# Designing a nanobody against a Haloarcula output domain protein

The surface covered by this nanobody ran from a largely polar helix, across strands bearing hydrophobic side chains, to a histidine-containing loop. It belonged to the target, a halobacterial output domain-containing protein from Haloarcula.

Target sequence: MHIHSDESDEVDAERRYNRVLSAIYQQTSPMQRPGVTLETVCLTLVAHGSFERTGVKASLQAALDNDDAIAYKDEDGQLRFALLTDDSVDRLVAEYPEVADHDTIREYREDP

Starting nanobody: EVQLVESGGGLVQAGGSLRLSCVASGIIIDGRLMAWYRQPPGNERDWVATITKSYTNYADSVKGRFTVSRDNAKNTLYLQMNSLEPEDTATYYCWDFLYEIWGQGTLVTVSS

Folding the sequences together gives this model.
């Protein structure tokens, strides 16, 4: 049991990663800015769940590294995380036209 | 332990340039979501710039004048500030998303 910590750690991190992406998907409002804040994700996964805030942030950072998500500052200065999907990209480009010039967004629009 | 240490602030004439440094220890900054903030005297801390793996974005007040970058070999985040104005006078802080760590700040004073 205790000598398999590296396999168990990978399973736990993979589960947390998927839960973070799910939370972004589930908590994104179609009537508001694309994506959600860290506090919104943590409300579900830390306050009402069993994950640590630092772990949730590690999964968010990994999502940015893997191009599963994009982070941006909205016009109120809030940091938001949006899934890299057709809907999110279309809404981001519509509201923030300069976003279309980001390498990650341009690559996604060319080969989703 | 994670630490961020800013340096490079000082007194500069309007129209001048400065480059701020933020040396990180305890983390590897390559690809990480990090930011620069500033706190003008007697005011709240304002966002200046954000950097991720593949893009940067800037507050409207500094676009075209400030550039954020990093040197992964030195584990250092930079803020190049050009065409400085008296309104840029502030204590400048670097910030790490994952651990929510702030540096001690470095004071920039821009005189007329």
């Amino acid at each position: 049991m205790h000598i398999h910590s590296d396999e168990s750690d990978e399973v736990d991190a993979e589960r947390r990663y998927n839960r973070v992406l799910s939370a972004i998907y589930q908590q994104t409002s179609p009537m508001q800015r694309p994506g959600v804040t860290l506090e919104t994700v943590c409300l579900t996964l830390v306050a009402h769940g069993s994950f640590e805030r630092t772990g949730v942030k590690a999964s968010l950072q990994a999502a940015l590294d893997n191009d599963d998500a994009i982070a941006y500052k909205d016009e109120d200065g809030q940091l938001r995380f949006a899934l890299l999907t057709d809907d999110s990209v279309d809404r981001l480009v519509a509201e923030y036209p300069e976003v279309a010039d980001h390498d990650t967004i341009r690559e996604y629009r060319e080969d989703p | 332990e994670v630490q961020l240490v800013e340096s490079g602030g000082g007194l500069v004439q309007a129209g001048g340039s400065l480059r701020l440094s933020c040396v990180a220890s305890g983390i590897i900054i390559d690809g990480r979501l990090m930011a620069w903030y500033r706190q003008p005297p007697g005011n709240e801390r304002d966002w200046v710039a954000t950097i991720t793996k593949s893009y940067t974005n800037y507050a409207d007040s500094v676009k075209g004048r400030f550039t954020v970058s990093r040197d992964n070999a030195k584990n250092t985040l930079y803020l190049q500030m050009n065409s400085l104005e008296p309104e840029d006078t502030a204590t400048y802080y670097c910030w790490d998303f994952l651990y929510e760590i702030w540096g001690q700040g470095t004071l920039v004073t821009v005189s007329s």

Every structure and binding outcome here was predicted by a computer model's assessment of the interface, and none was measured. Residues were numbered sequentially along each chain, not by an antibody scheme.

In the starting model, binder Leu33 in CDR1 and Phe97 in CDR3 shared a hydrophobic patch around target Leu79 and Phe81. CDR2 stretched from target Asp65 to Thr104, and the framework met target Lys73. This design was the first baseline.

1. The first candidate combined Tyr55 to Gln in CDR2 with Phe97 to Pro and Tyr99 to Asp in CDR3, and it scored far below the baseline. Tyr55 had rested against target Ile70, Ala71 and His102, while Tyr99 was peripheral. Phe97 had covered the patch and made a backbone hydrogen bond to target Lys57. No reliable complex emerged, plausibly because two well-engaged rings were gone.

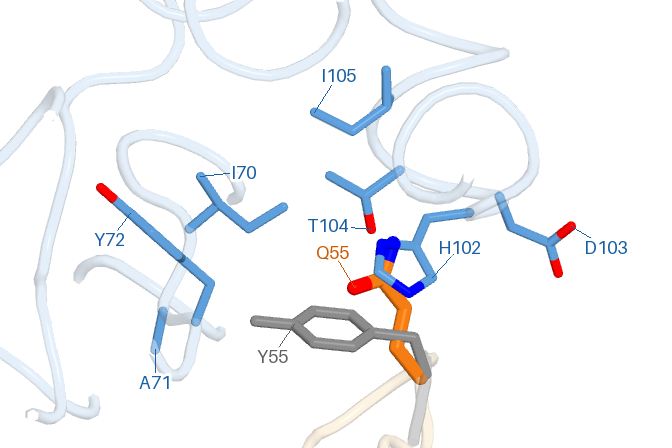
Tyr55 to Gln, overlaid on the earlier pose near target Ile70, Ala71 and His102, with the old side chain gray, the new orange and the target blue. Throughout, dashed lines are the polar contacts of just the one model drawn; the text goes by what most predictions agree on, which may be fewer bonds.

2. Arg32 to Gly in CDR1, Tyr55 to Trp and Glu100 to Tyr in CDR3 were together strongly disfavored by the calculation. Arg32 had only grazed target Gln61, but Glu100 had formed salt bridges with target Arg53 and Lys57. The model could not place this binder confidently, leaving lost charges, a looser loop and the bulkier ring all possible causes.

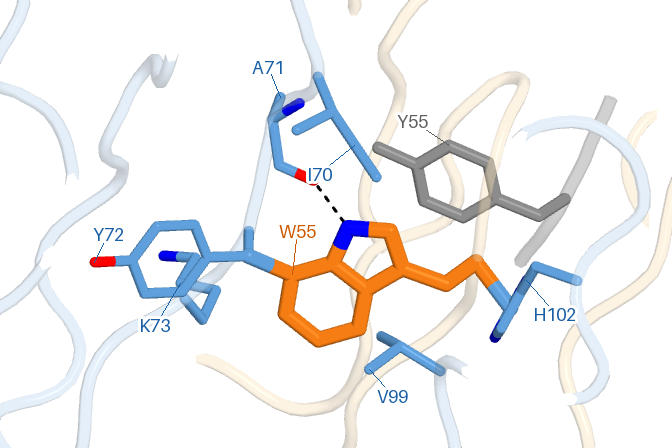
Tyr55 to Trp beside target Ile70, Tyr72 and His102.

3. Asn57 to Asp, alone in CDR2, ranked lower. The asparagine had scarcely reached target Lys73, and although an acid near a lysine might look attractive, the binder's placement became uncertain. That faint contact did not explain the loss.

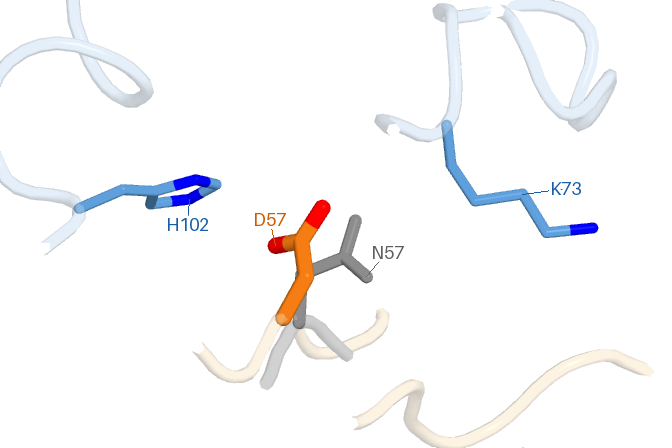
Asn57 to Asp near target Lys73 and His102.

4. Ser54 to Asn and Tyr55 to Gln in CDR2, with Leu98 to Phe in CDR3, were expected to hurt badly. Ser54 had hydrogen-bonded to target Thr104, and Leu98 had lain against target Lys57 and Ala58. Both ends of the interface changed at once, and no dependable structure showed which mattered.

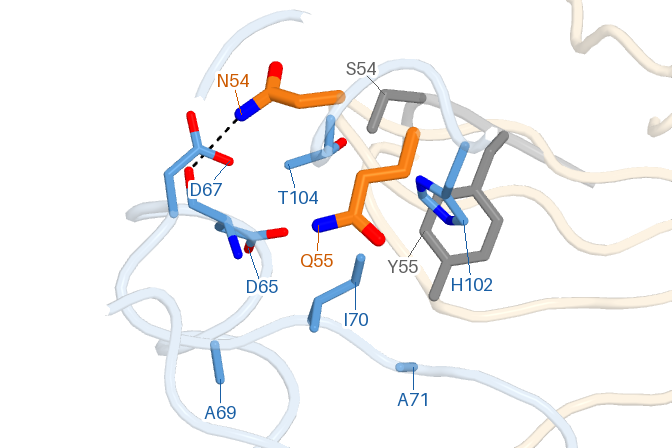
Tyr55 to Gln and Ser54 to Asn near target Asp67, His102 and Thr104.

5. Phe97 to Trp scored above the baseline. Tryptophan kept the backbone hydrogen bond to target Lys57 and the packing against target Lys57, Leu60, Leu79 and Phe81. Its larger ring probably filled that hydrophobic site more completely. Elsewhere, binder Tyr55 gained contact with target Val99, while framework Tyr37 lost its hydrogen bond to target Lys73. Trp97 was carried forward.

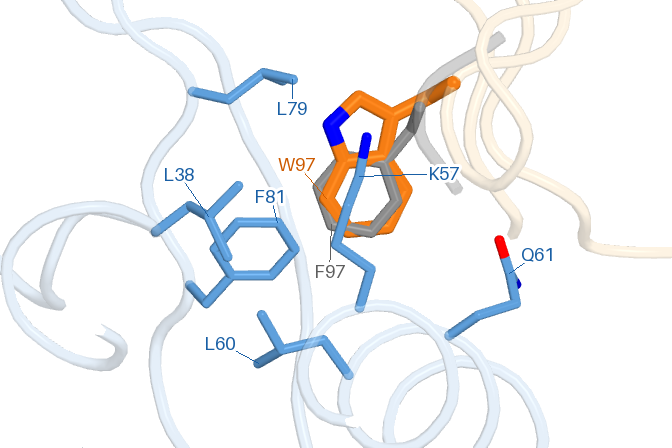
Phe97 to Trp among target Lys57, Leu60, Leu79 and Phe81.

6. Leu33 to Trp was computed to be highly unfavorable. Leucine had nestled against target Leu64, Leu79 and Phe81, its backbone hydrogen-bonded to target Gln61. Tryptophan yielded no convincing complex, suggesting that this side of the patch lacked room for it.

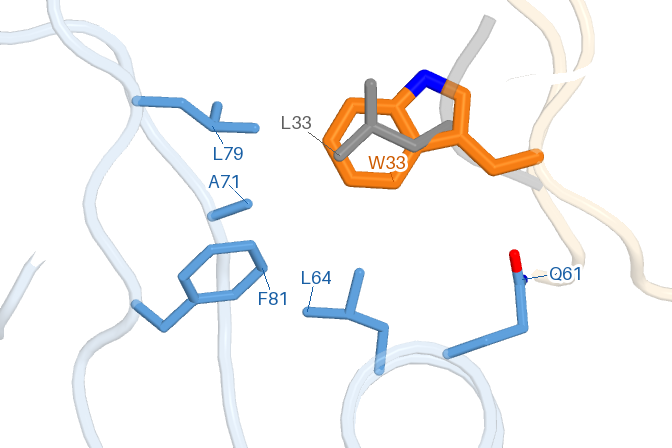
Leu33 to Trp among target Leu64, Leu79 and Phe81.

7. Ser54 to His, Tyr55 to Asn and Asn57 to Glu together ranked far higher. In the baseline, the backbones of Ser54 and Tyr55 had bonded to target His102, with the tyrosine against target Tyr72, Val99 and His102. Now His54 lay against target Asp65 and Asp67, hydrogen-bonding to the Asp65 backbone. Asn55 still touched target His102 and bonded to the backbones of target Asp103 and Thr104, as well as the threonine's side chain. Glu57 kept its predecessor's bond to the target Lys73 backbone and added packing against target Tyr72 and His102. Binder Tyr37 regained its bond, while binder Lys53 lost its salt bridge to target Asp67. The new polar network seemed to suit the target's exposed backbone, although no single swap could take the credit. All three entered the baseline.

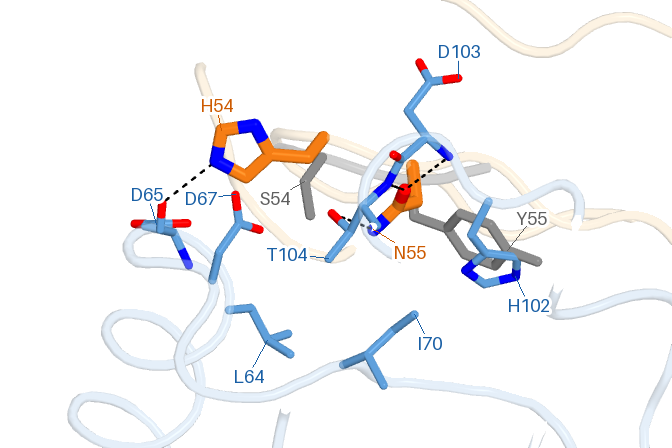
Tyr55 to Asn and Ser54 to His near target Asp65, His102 and Thr104, with the old binder overlaid on the new pose.

8. The calculation heavily disfavored Thr52 to Ile in CDR2 combined with His54 to Tyr and Leu98 to Arg. Thr52 had merely brushed target Leu64. With no trustworthy structure, the reasons remained guesses: tyrosine might have broken the histidine's bond to target Asp65, and arginine might have been repelled by target Lys57.

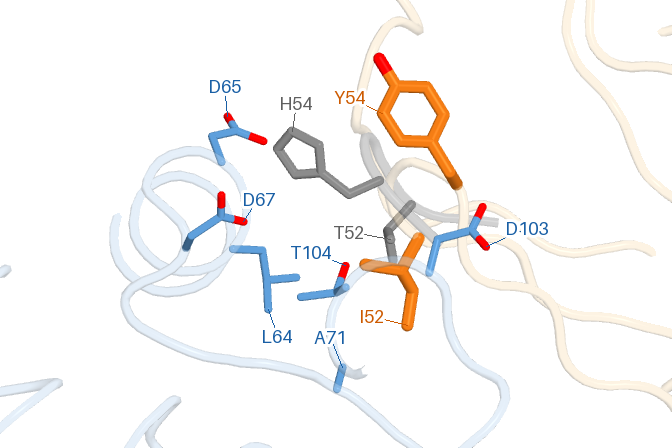
His54 to Tyr and Thr52 to Ile near target Leu64, Asp65 and Asp67.

9. Ile28 to Asp and Asp30 to Ser in CDR1, with Glu100 to Asp, were expected to help. Neither CDR1 position held a steady target contact before or after, and the shorter Asp100 gave up the salt bridges to target Arg53 and Lys57. However, binder Leu33 regained contact with target Leu64, and Trp97 reached target Leu38. The benefit may therefore have been indirect, through better seating on the patch. This candidate became the baseline.

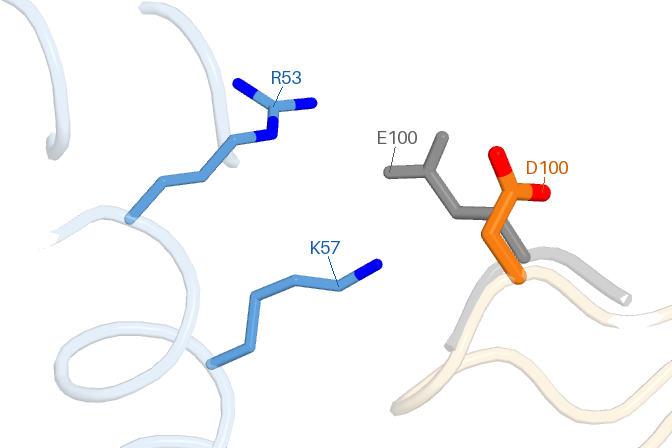
Glu100 to Asp beside target Arg53 and Lys57.

10. Thr50 to Pro, at the start of CDR2, scored far below the new baseline. Proline pressed against target Lys73, which threonine had hardly reached, but binder His54 lost its hold on target Asp65, whose backbone bonded to binder Lys53 instead. Proline's constrained backbone may have displaced the loop.

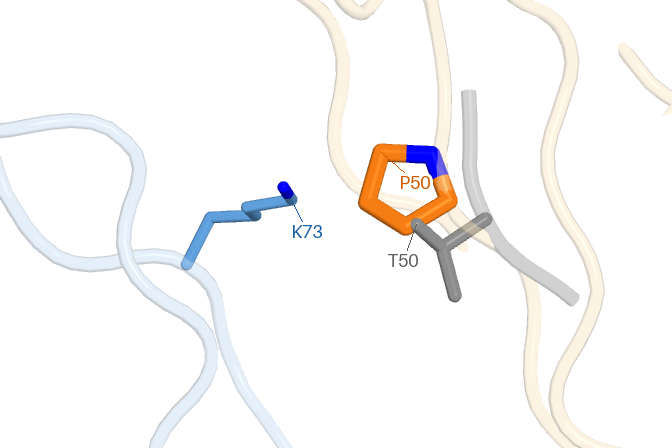
Thr50 to Pro beside target Lys73.

11. Leu98 to Gln ranked much lower. Glutamine preserved the backbone bond to target Lys57 and the packing against target Lys57 and Ala58, so the local contacts offered no explanation. Farther away, binder His54 left target Asp65 and Asp67. Perhaps a polar amide sat less well on the helix and shifted the binder.

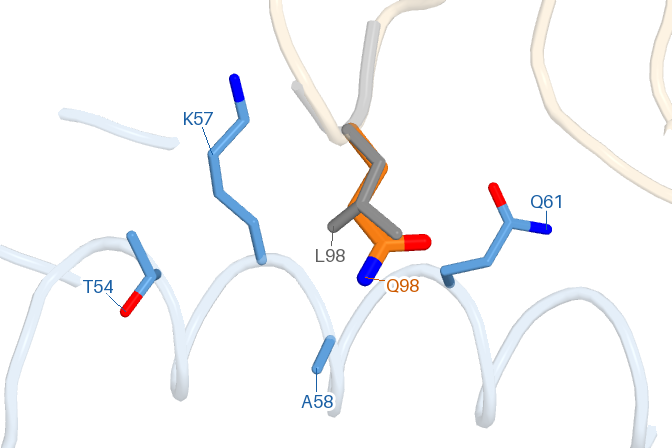
Leu98 to Gln beside target Lys57 and Ala58.

12. Gly31 to Arg in CDR1, Asn55 to Ser and Leu98 to Ile were computed to be very unfavorable together. Gly31 had bonded through its backbone to target Gln61. No credible binding arrangement was found. Arginine could have crowded the helix, serine fallen short of target Asp103 and Thr104, or isoleucine's branching spoiled the fit.

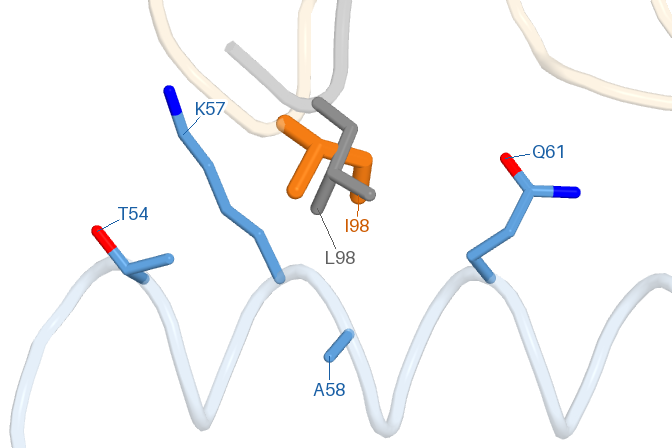
Leu98 to Ile near target Thr54, Lys57 and Ala58.

13. Asn55 to His was expected to hurt greatly. The ring settled against target Val99 and His102, but the hydrogen bonds to target Asp103 and Thr104 disappeared, and neighboring binder His54 lost its contacts too. This single swap suggested that the compact amide helped organize CDR2.

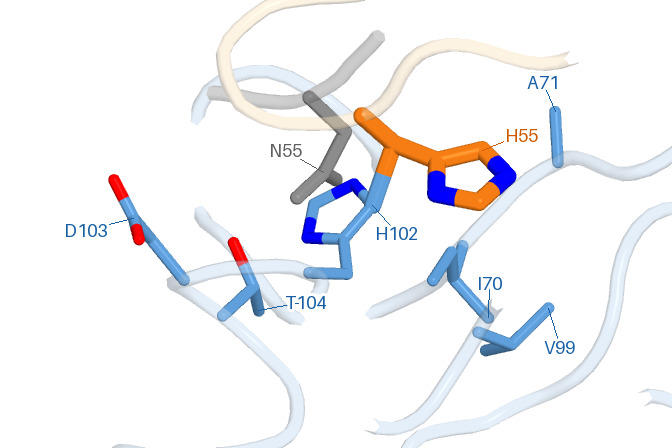
Asn55 to His near target Val99, His102, Asp103 and Thr104.

14. A candidate carrying Arg32 to Ser, Leu33 to Arg and Glu57 to Asp scored far below the baseline. Its position on the target was unresolved. Arginine would have brought charge into leucine's hydrophobic site, and aspartate may have been too short to retain glutamate's contacts with target Tyr72, Lys73 and His102.

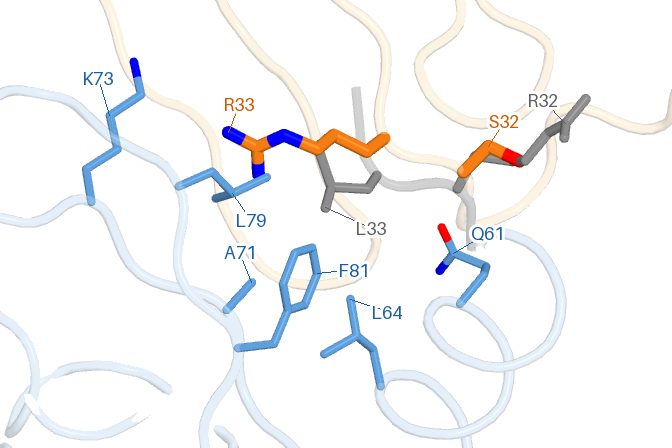
Leu33 to Arg and Arg32 to Ser near target Gln61, Leu64 and Phe81.

15. Gly31 to Asn, Arg32 to Ser and Thr50 to Val ranked about level with the baseline, which was retained. Asn31 lost glycine's backbone bond to target Gln61, Ser32 stayed peripheral, and binder Leu33 slipped from target Leu64. Val50 added packing against target Lys73, so gains and losses may have canceled.

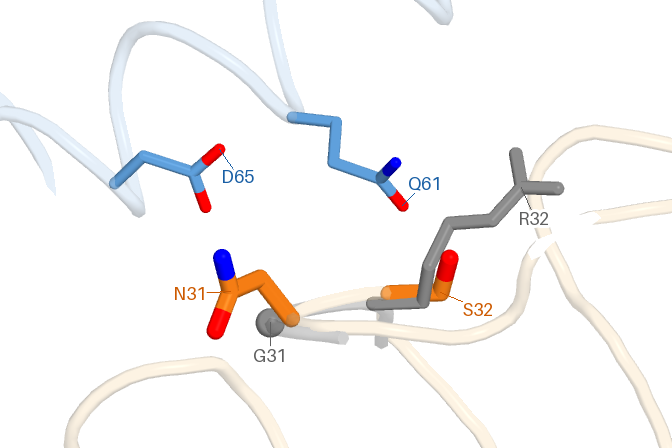
Gly31 to Asn and Arg32 to Ser near target Gln61 and Asp65.

16. Thr56 to Val in CDR2 was disfavored by the calculation. Both residues only skimmed target His102, leaving the decline unexplained by contacts. Threonine's hydroxyl might have supported the loop's shape or suited its exposure to water.

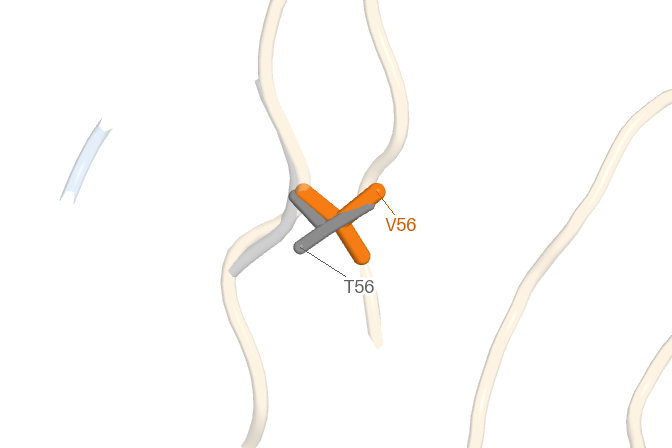
Thr56 to Val, with no target residue close enough to draw.

17. Lys53 to Tyr and Glu57 to Tyr in CDR2, with Leu98 to Asp, ranked far lower. Lys53 had leaned on target Asp65, and Glu57 on target Tyr72 and His102. The model settled on no clear complex. The rings may have crowded CDR2, or aspartate may have been a poor substitute for leucine against target Ala58.

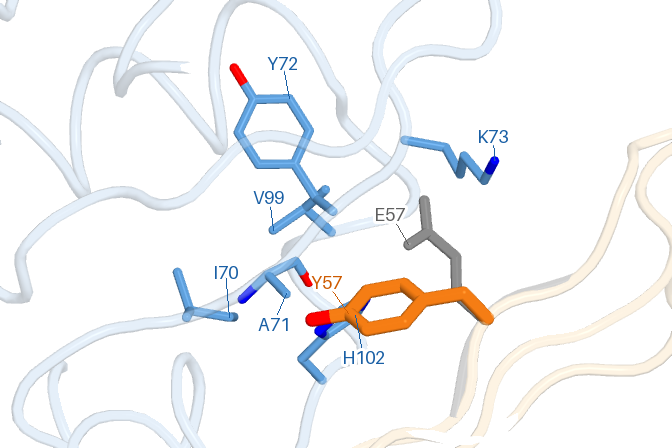
Glu57 to Tyr, overlaid on the earlier pose near target Tyr72, Lys73 and His102.

18. Leu33 to Tyr was computed to be strongly unfavorable. Tyrosine kept the backbone bond to target Gln61 and contact with target Leu79, but exchanged target Leu64 and Phe81 for Ala71. Binder Trp97 also lost target Leu38. Like tryptophan earlier, this ring seemed too bulky for the site.

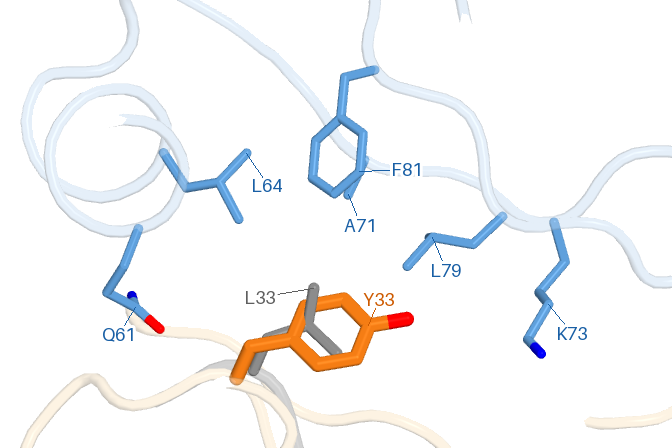
Leu33 to Tyr among target Leu64, Ala71, Leu79 and Phe81.

The best design was candidate 9, which ranked far above the start in predicted binding. It carried Asp28, Ser30, His54, Asn55, Glu57, Trp97 and Asp100, and its interface was modelled with confidence.

Final sequence: EVQLVESGGGLVQAGGSLRLSCVASGIDISGRLMAWYRQPPGNERDWVATITKHNTEYADSVKGRFTVSRDNAKNTLYLQMNSLEPEDTATYYCWDWLYDIWGQGTLVTVSS

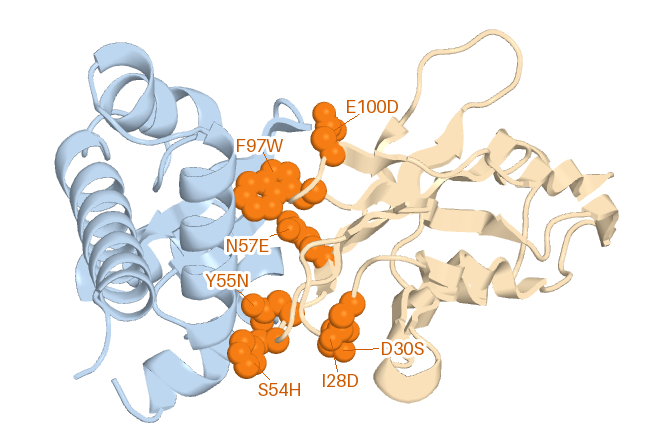
The final complex, with the target pale blue, the binder pale orange and side chains that differ from the start as orange spheres.

The predictions favored a binder with closely fitted hydrophobic side chains over target Leu79 and Phe81: a large tryptophan at binder position 97 and a smaller leucine at 33. They also preferred leucine at 98, against the target helix. In CDR2 they favored polar side chains able to bond to the target's backbone, namely His54, Asn55 and Glu57 as a set, with the clearest individual evidence for Asn55. Framework Tyr37 and Trp47 met target Lys73, while salt bridges from binder position 100 appeared dispensable.

The swaps to avoid, by these predictions, were bulky aromatics at binder position 33, proline at 50, histidine at 55, valine at 56, aspartate at 57 and glutamine at 98. Several of the large predicted losses coincided with His54 leaving target Asp65, even after a distant swap, so the favored design kept the hydrophobic patch and the polar loop engaged together.